# Design review: a minibinder against a RimI-like enzyme

The target is the ribosomal protein S18 acetylase RimI-like enzyme from Sphingobacterium.

Target sequence: MKKIVTVNKENAGLVYGLFNLYRVFYGKEPDLALARKYIDERVRQADSIIFVALEDGVPIGFTQLYPSFSSARLVKNWIINDLYVLEDSRSQGVGTLLLERAFHEAAKRGATAVLISTQQTNRTARRLYQYLGFREKEQASEFVDYWLELDTDGRRDG

Starting binder sequence: MLEINLPEIDFTPEEKEAFLTALSYFIQSGGGLHEVEIPEETDKEIEKYSPSISRKVQKWQDSR

The two are predicted to dock like this:
């Protein structure tokens, strides 16, 4: 039986392994201790929302939402920053269930938008994006983003 | 960055499920940073609703 639960201080252990695997999936080195520290801090600060999908009590996927404030719209919206489902479980609609819960929770909290920050770097991703129906060439924001990597011991970003 | 106000898009239940399923695979792929295998049956189901999803999403975008 599949069940979606909200992560809190008492059950954050459900997500440590999934978060570690998620980071590895995106090219980071495995580091369970660092994964745990990061998740515990998000829970302690209450500055994200985390849902975990369980199958017969076993964690098989998660999503994490970060706040995004809009002074122009006077609203707190939510970014789906993380969505990860174990490879063996992906064909079972777990990601869909997690997204349904995320959209529902954002609306319940008064959001007027859910935001997704992604790149379109291969043909499979572009085909999925076309299925979603958004226009291929969305205009860039009227704002331009600049960033400066913070220097720790003079190392360049890399 | 995609911005989605799901309640404002007049999806049928089937269209909503297909939309969220496609979105799920899209997000999990990191927008194409990783290959994520889509089961053939799932891909066909998403494609079945793609024309109506596209029409409704673009209508919503144009009305903003």
């Amino acid at each position: 039986m599949k069940k979606i639960v909200t992560v809190n201080k008492e059950n954050a252990g459900l997500v440590y392994g999934l978060f570690n695997l998620y980071r590895v999936f995106y090219g980071k080195e495995p580091d369970l201790a660092l994964a745990r520290k990061y998740i515990d801090e998000r829970v302690r600060q209450a500055d994200s929302i985390i849902f975990v999908a369980l199958e017969d009590g076993v964690p098989i996927g998660f999503t994490q939402l970060y706040p995004s404030f809009s002074s122009a719209r006077l609203v707190k919206n939510w970014i789906i920053n993380d969505l990860y489902v174990l490879e063996d479980s992906r064909s079972q609609g777990v990601g869909t269930l997690l997204l349904e819960r995320a959209f529902h929770e954002a609306a319940k909290r008064g959001a007027t938008a859910v935001l997704i920050s992604t790149q379109q770097t291969n043909r499979t991703a572009r085909r999925l994006y076309q299925y979603l129906g958004f226009r291929e060439k969305e205009q860039a924001s009227e704002f331009v983003d600049y960033w400066l990597e913070l220097d720790t011991d003079g190392r360049r970003d890399g | 960055m995609l911005e989605i106000n799901l309640p404002e898009i007049d999806f049928t239940p089937e269209e909503k499920e297909a939309f969220l399923t496609a979105l799920s695979y899209f997000i999990q792929s990191g927008g194409g940073l990783h290959e994520v295998e889509i089961p053939e049956e799932t891909d066909k189901e998403i494609e079945k609703y793609s024309p109506s999803i596209s029409r409704k999403v673009q209508k919503w975008q144009d009305s903003r």

All structures and binding outcomes here are computational predictions, not assay results.

## 1. F19Y+G31A

F19Y+G31A seems to diminish predicted affinity sharply, and no reliable complex emerges. In the starting binder, F19 on the first helix rests against target L132 and F134, while loop residue G31 grazes target T118 and T121. A buried hydroxyl or a less flexible loop could be responsible. The starting design remains the current lead.

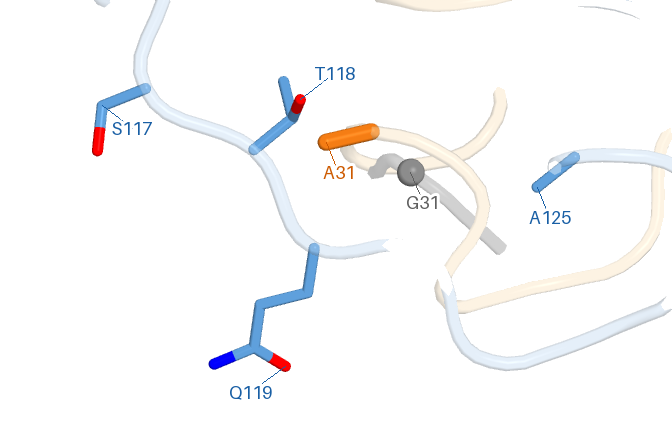
G31A is overlaid on the earlier pose, with the old residue gray, the new one orange and target S117, T118, Q119 and A125 blue. The close-ups each come from a single predicted structure, whose polar contacts are dashed; the description keeps to bonds found in a majority of the models.

## 2. L23Q+Y25H

With L23Q+Y25H applied, binding is predicted to be greatly reduced, and the binder's placement becomes uncertain. Binder L23 sits among target L99, F103, I116 and L132, a hydrophobic patch that probably suits an amide poorly. Binder Y25 contacts target L128 and hydrogen-bonds to the R90 backbone, which a shorter histidine may not reach. Both mutations are dropped.

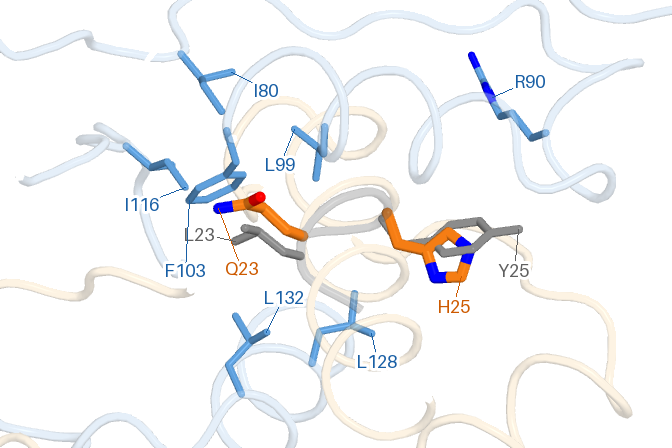
L23Q+Y25H is overlaid on the earlier pose near target R90, L99, F103 and L128.

## 3. E17A+L20F

What is modeled here is E17A+L20F, and it appears to impair binding severely. Binder position 17 still only brushes target T96, and F20 meets target E100 and F103 as leucine does. Elsewhere, binder L6 gains contacts, while Y25 leaves target L128 and binder D43 loses its hydrogen bond to target Y131. These shifts do not clearly explain so large a drop. The lead is unchanged.

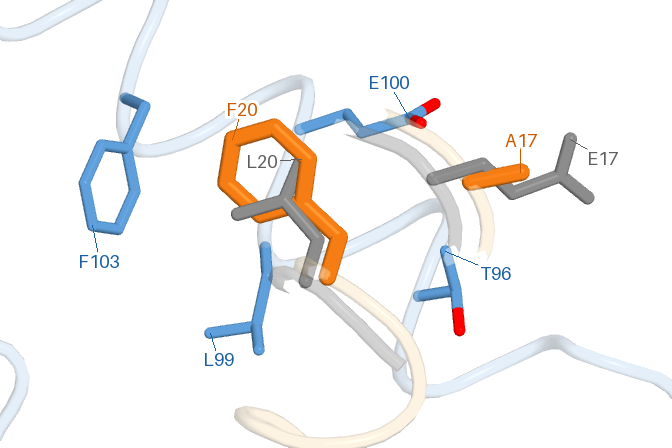
E17A+L20F is shown with target T96, L99, E100 and F103.

## 4. A22L+L23Y

For A22L+L23Y, the predicted verdict is a badly impaired binder, with no dependable bound structure. Binder A22 lies at the edge of target L128 and L132, and binder L23 already occupies the adjoining hydrophobic patch. Enlarging both plausibly crowds the first helix off the surface. Neither mutation is kept.

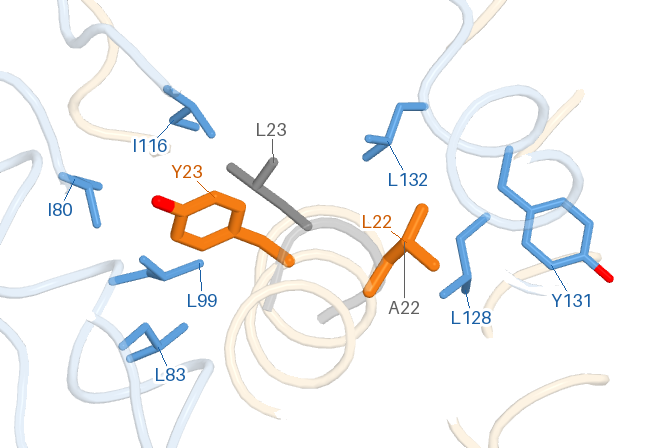
A22L+L23Y is overlaid on the earlier pose near target L99, I116, L128 and L132.

## 5. D43E+D62E

D43E+D62E seems to enhance predicted affinity, and this variant becomes the current lead. On the binder's second helix, E43 keeps the salt bridge to target R127 and the hydrogen bond to Y131, and now packs against both. Binder E62 preserves the salt bridge to target R135. The extra methylene may let the acids reach their partners more comfortably, though the two mutations are not tested separately.

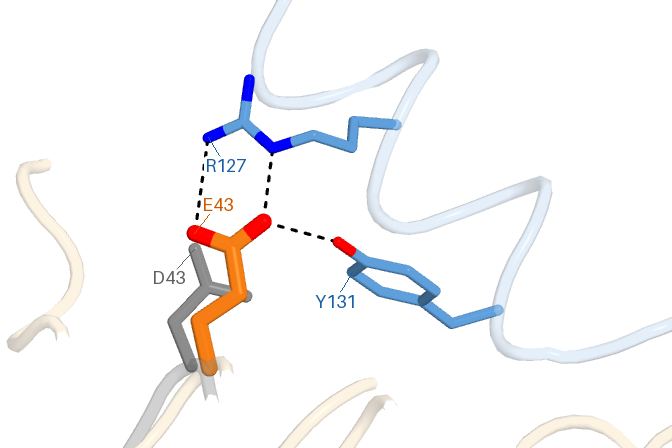
D43E is shown with target R127 and Y131.

## 6. M1Y+I27L

With M1Y+I27L applied, binding is expected to be roughly maintained. At the binder's N-terminus, Y1 retains target L115, I116 and S117 and adds I79. Binder L27 keeps target L83 and L99, loses I116 and makes a backbone hydrogen bond to target Y26. Gains and losses may cancel, and the lead stands.

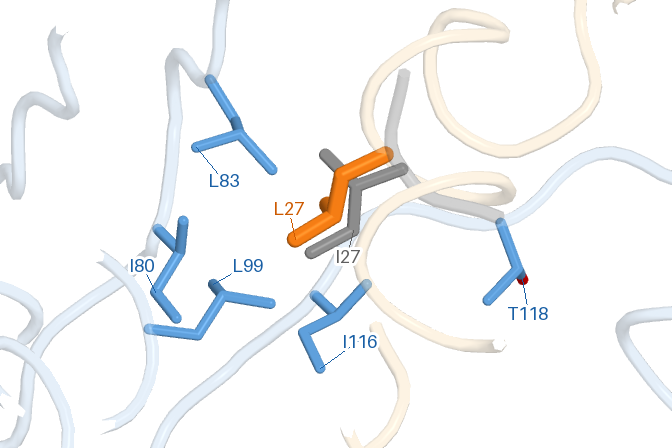
I27L is shown with target I80, L83, L99 and I116.

## 7. L2I+L33K

The modeled change is L2I+L33K, and it appears to enhance binding. On the binder's strand, I2 keeps the backbone pairing with target I116 and the contacts with Y129 and F134, while its side chain trades I116 for T118. Binder residue 33 leaves target Y26 and only skims Q119, T121 and N122. Isoleucine's preference for strands could help, as could lysine's tolerance of solvent. Both mutations enter the current lead.

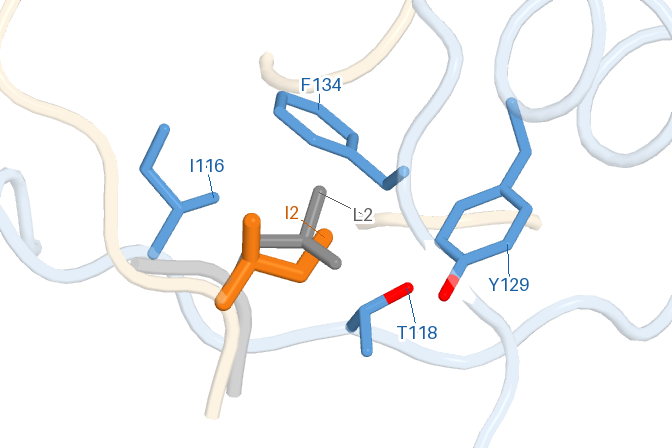
L2I is shown with target I116, T118, Y129 and F134.

## 8. H34I+V36I

The computed verdict on H34I+V36I is a much weaker binder that cannot be placed reliably. In the lead's loop, H34 lies against target F25 and Y26 and hydrogen-bonds to the F25 backbone, a bond that an isoleucine side chain cannot make. Binder V36 has only marginal contacts, but its replacement may also disturb the loop. The variant is set aside.

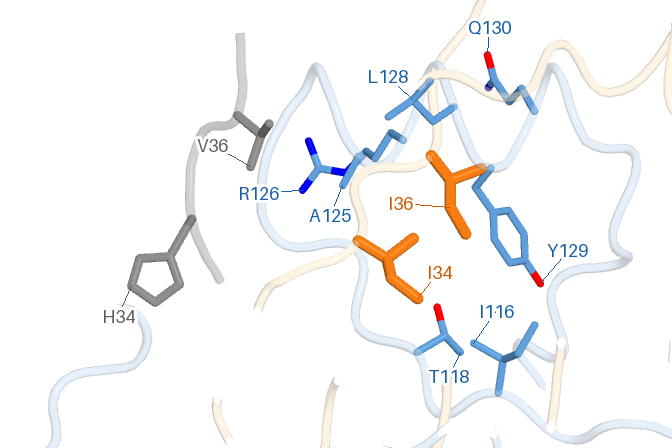
H34I+V36I is overlaid on the earlier pose, with target T118, A125, L128 and Y129 drawn.

## 9. E8Y+K33R

E8Y+K33R seems to diminish modeled affinity greatly. Binder position 8, previously without a stable partner, now touches target F103, and binder R33 hydrogen-bonds to target Q119. However, binder I4 loses target F134 and binder N5 loses target T112, so the new contacts may come at the expense of the strand's fit. The lead is retained.

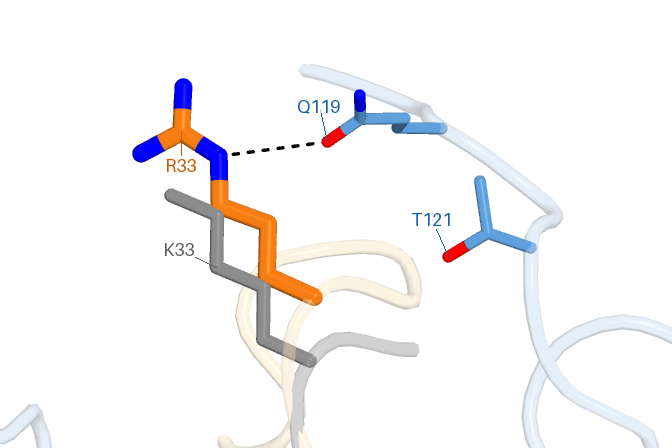
K33R is shown with target Q119 and T121.

## 10. Q28M+E62D

With Q28M+E62D applied, predicted binding is about the same, so the lead stays. Binder M28 gives up glutamine's hydrogen bond to the target V85 backbone but adds Y84 to its contacts with L83 and V85. Binder D62 still pairs with target R135, suggesting that either acid can serve there.

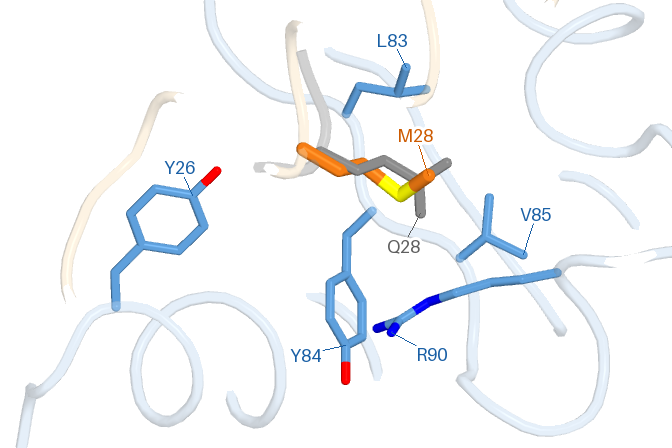
Q28M is shown with target Y26, L83, Y84 and V85.

## 11. E3Q+F26E

What is modeled in this case is E3Q+F26E, and it appears to impair binding heavily. Binder F26 nestles among target T118, A125, L128, Y129 and L132. Glutamate hydrogen-bonds to T118 but loses both leucines, and burying its charge is probably costly. Binder Q3 keeps target A113 and adds L115. Neither mutation is carried forward.

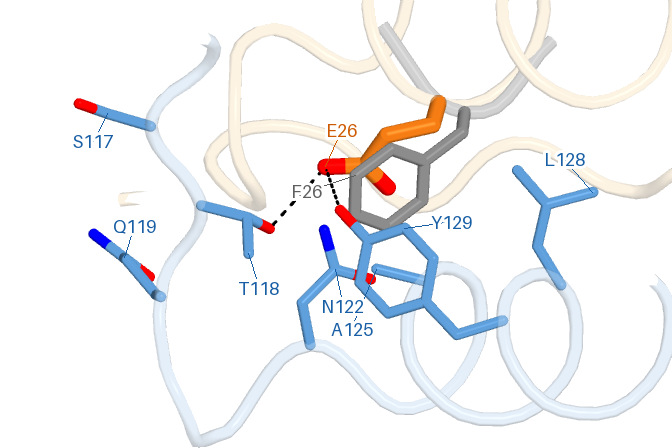
F26E is shown with target T118, A125, L128 and Y129.

## 12. I27L+E35I

For I27L+E35I, the predicted verdict is an impaired binder, and the lead holds. Binder L27 retains target L83, L99 and I116 and adds I80. In the binder's loop, I35 loses glutamate's hydrogen bond to target T124 and most of its contact with N122. Since I27L is tolerated in variant 6, the lost polar contact is the likelier cause.

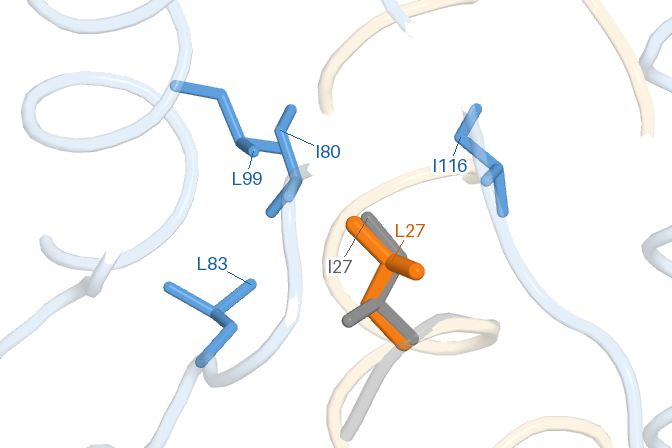
I27L is shown among target I80, L83, L99 and I116.

## 13. K33R+S54E

K33R+S54E seems to leave predicted affinity essentially intact, and it does not replace the lead. Binder R33 finds no lasting partner, while E54 on the second helix settles against target G133, which serine only grazes. Tolerance of arginine here points toward E8Y as the problem in variant 9, without proving it.

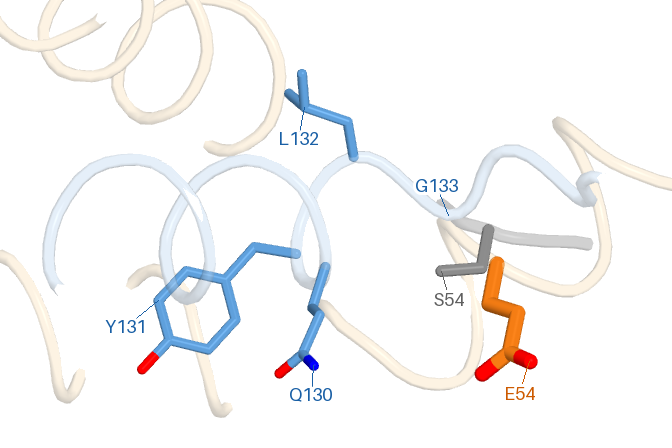
S54E is shown with target Q130, Y131, L132 and G133.

## 14. L23I+I27L

With L23I+I27L applied, binding is expected to fall steeply. Binder position 23 loses target F103, and position 27 loses target L99. Between them, binder Y25 and F26 release target L128 and L132, respectively. Both mutations conserve size and hydrophobicity, so this patch appears sensitive to where a side chain branches. The lead is unchanged.

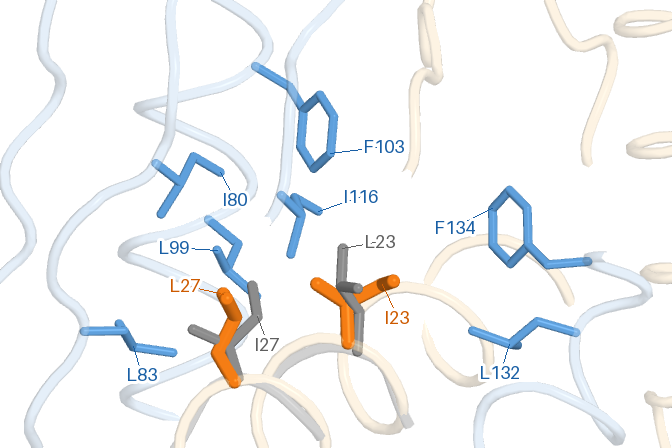
L23I+I27L is shown with target L83, L99, F103, I116 and L132.

## 15. I2Y+N5M

The modeled change is I2Y+N5M, and it appears to leave binding largely unaffected. Binder Y2 keeps the strand pairing with target I116, hydrogen-bonds to Q120 and reaches E136. Binder M5 exchanges a hydrogen bond to the target T112 backbone for packing against A107 and A113. Losses elsewhere, including binder F19 against target F134, may offset these gains. Neither mutation is adopted.

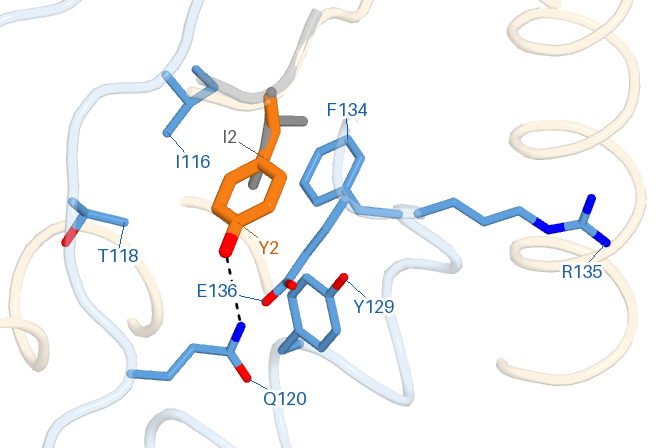
I2Y is shown with target I116, Q120, Y129, F134 and E136.

## 16. I2T+E47D

The computed verdict on I2T+E47D is a severely impaired binder. Binder T2 holds no stable contact, losing both the pairing with target I116 and the packing against T118, Y129 and F134. Binder position 47 trades target Y131 for a salt bridge to R127. Threonine may be too small and polar to anchor the strand, although E47D could contribute. The lead stands.

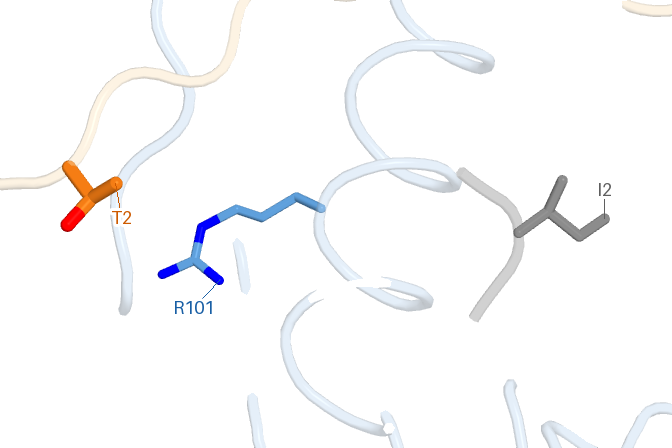
I2T is shown with the earlier binder overlaid on the new pose and target R101 drawn.

## Resulting design and guidance

The best design is variant 7, which carries L2I+L33K+D43E+D62E. It is predicted to bind far better than the starting binder, through a confidently modeled interface.

Final binder sequence: MIEINLPEIDFTPEEKEAFLTALSYFIQSGGGKHEVEIPEETEKEIEKYSPSISRKVQKWQESR

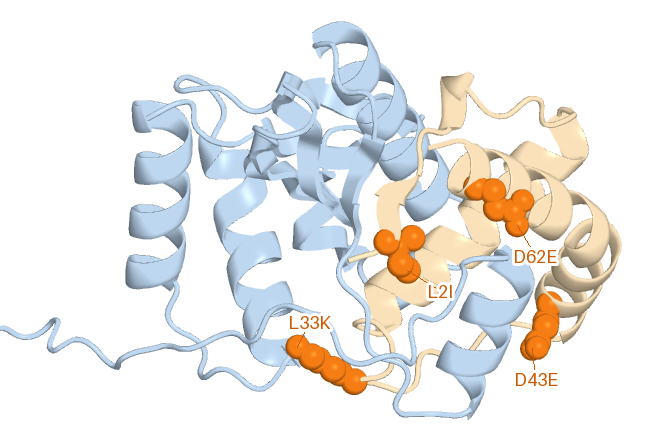
The final complex shows the target in pale blue, the binder in pale orange and the side chains of L2I+L33K+D43E+D62E as orange spheres.

Because every variant pairs two mutations, preferences at single positions are inferences. The predictions favor a closely fitted hydrophobic face on the binder's first helix: leucine at 23 against target L99, F103, I116 and L132, phenylalanine at 26 against target L128 and Y129, and isoleucine, or possibly leucine, at 27. They also favor a binder strand paired with target V114 and I116, with a substantial hydrophobic or aromatic side chain at position 2.

Around this core, the favored binder residues are glutamate at 43 for target R127 and Y131, either acid at 62 for target R135, and H34 and E35 for hydrogen bonds to target F25 and T124. Binder positions 1, 5, 28, 33 and 54 appear more permissive. The predictions argue against polar, bulkier or differently branched residues at 23, charge at 26, a small polar residue at 2, and hydrophobic replacements that remove the loop's hydrogen bonds.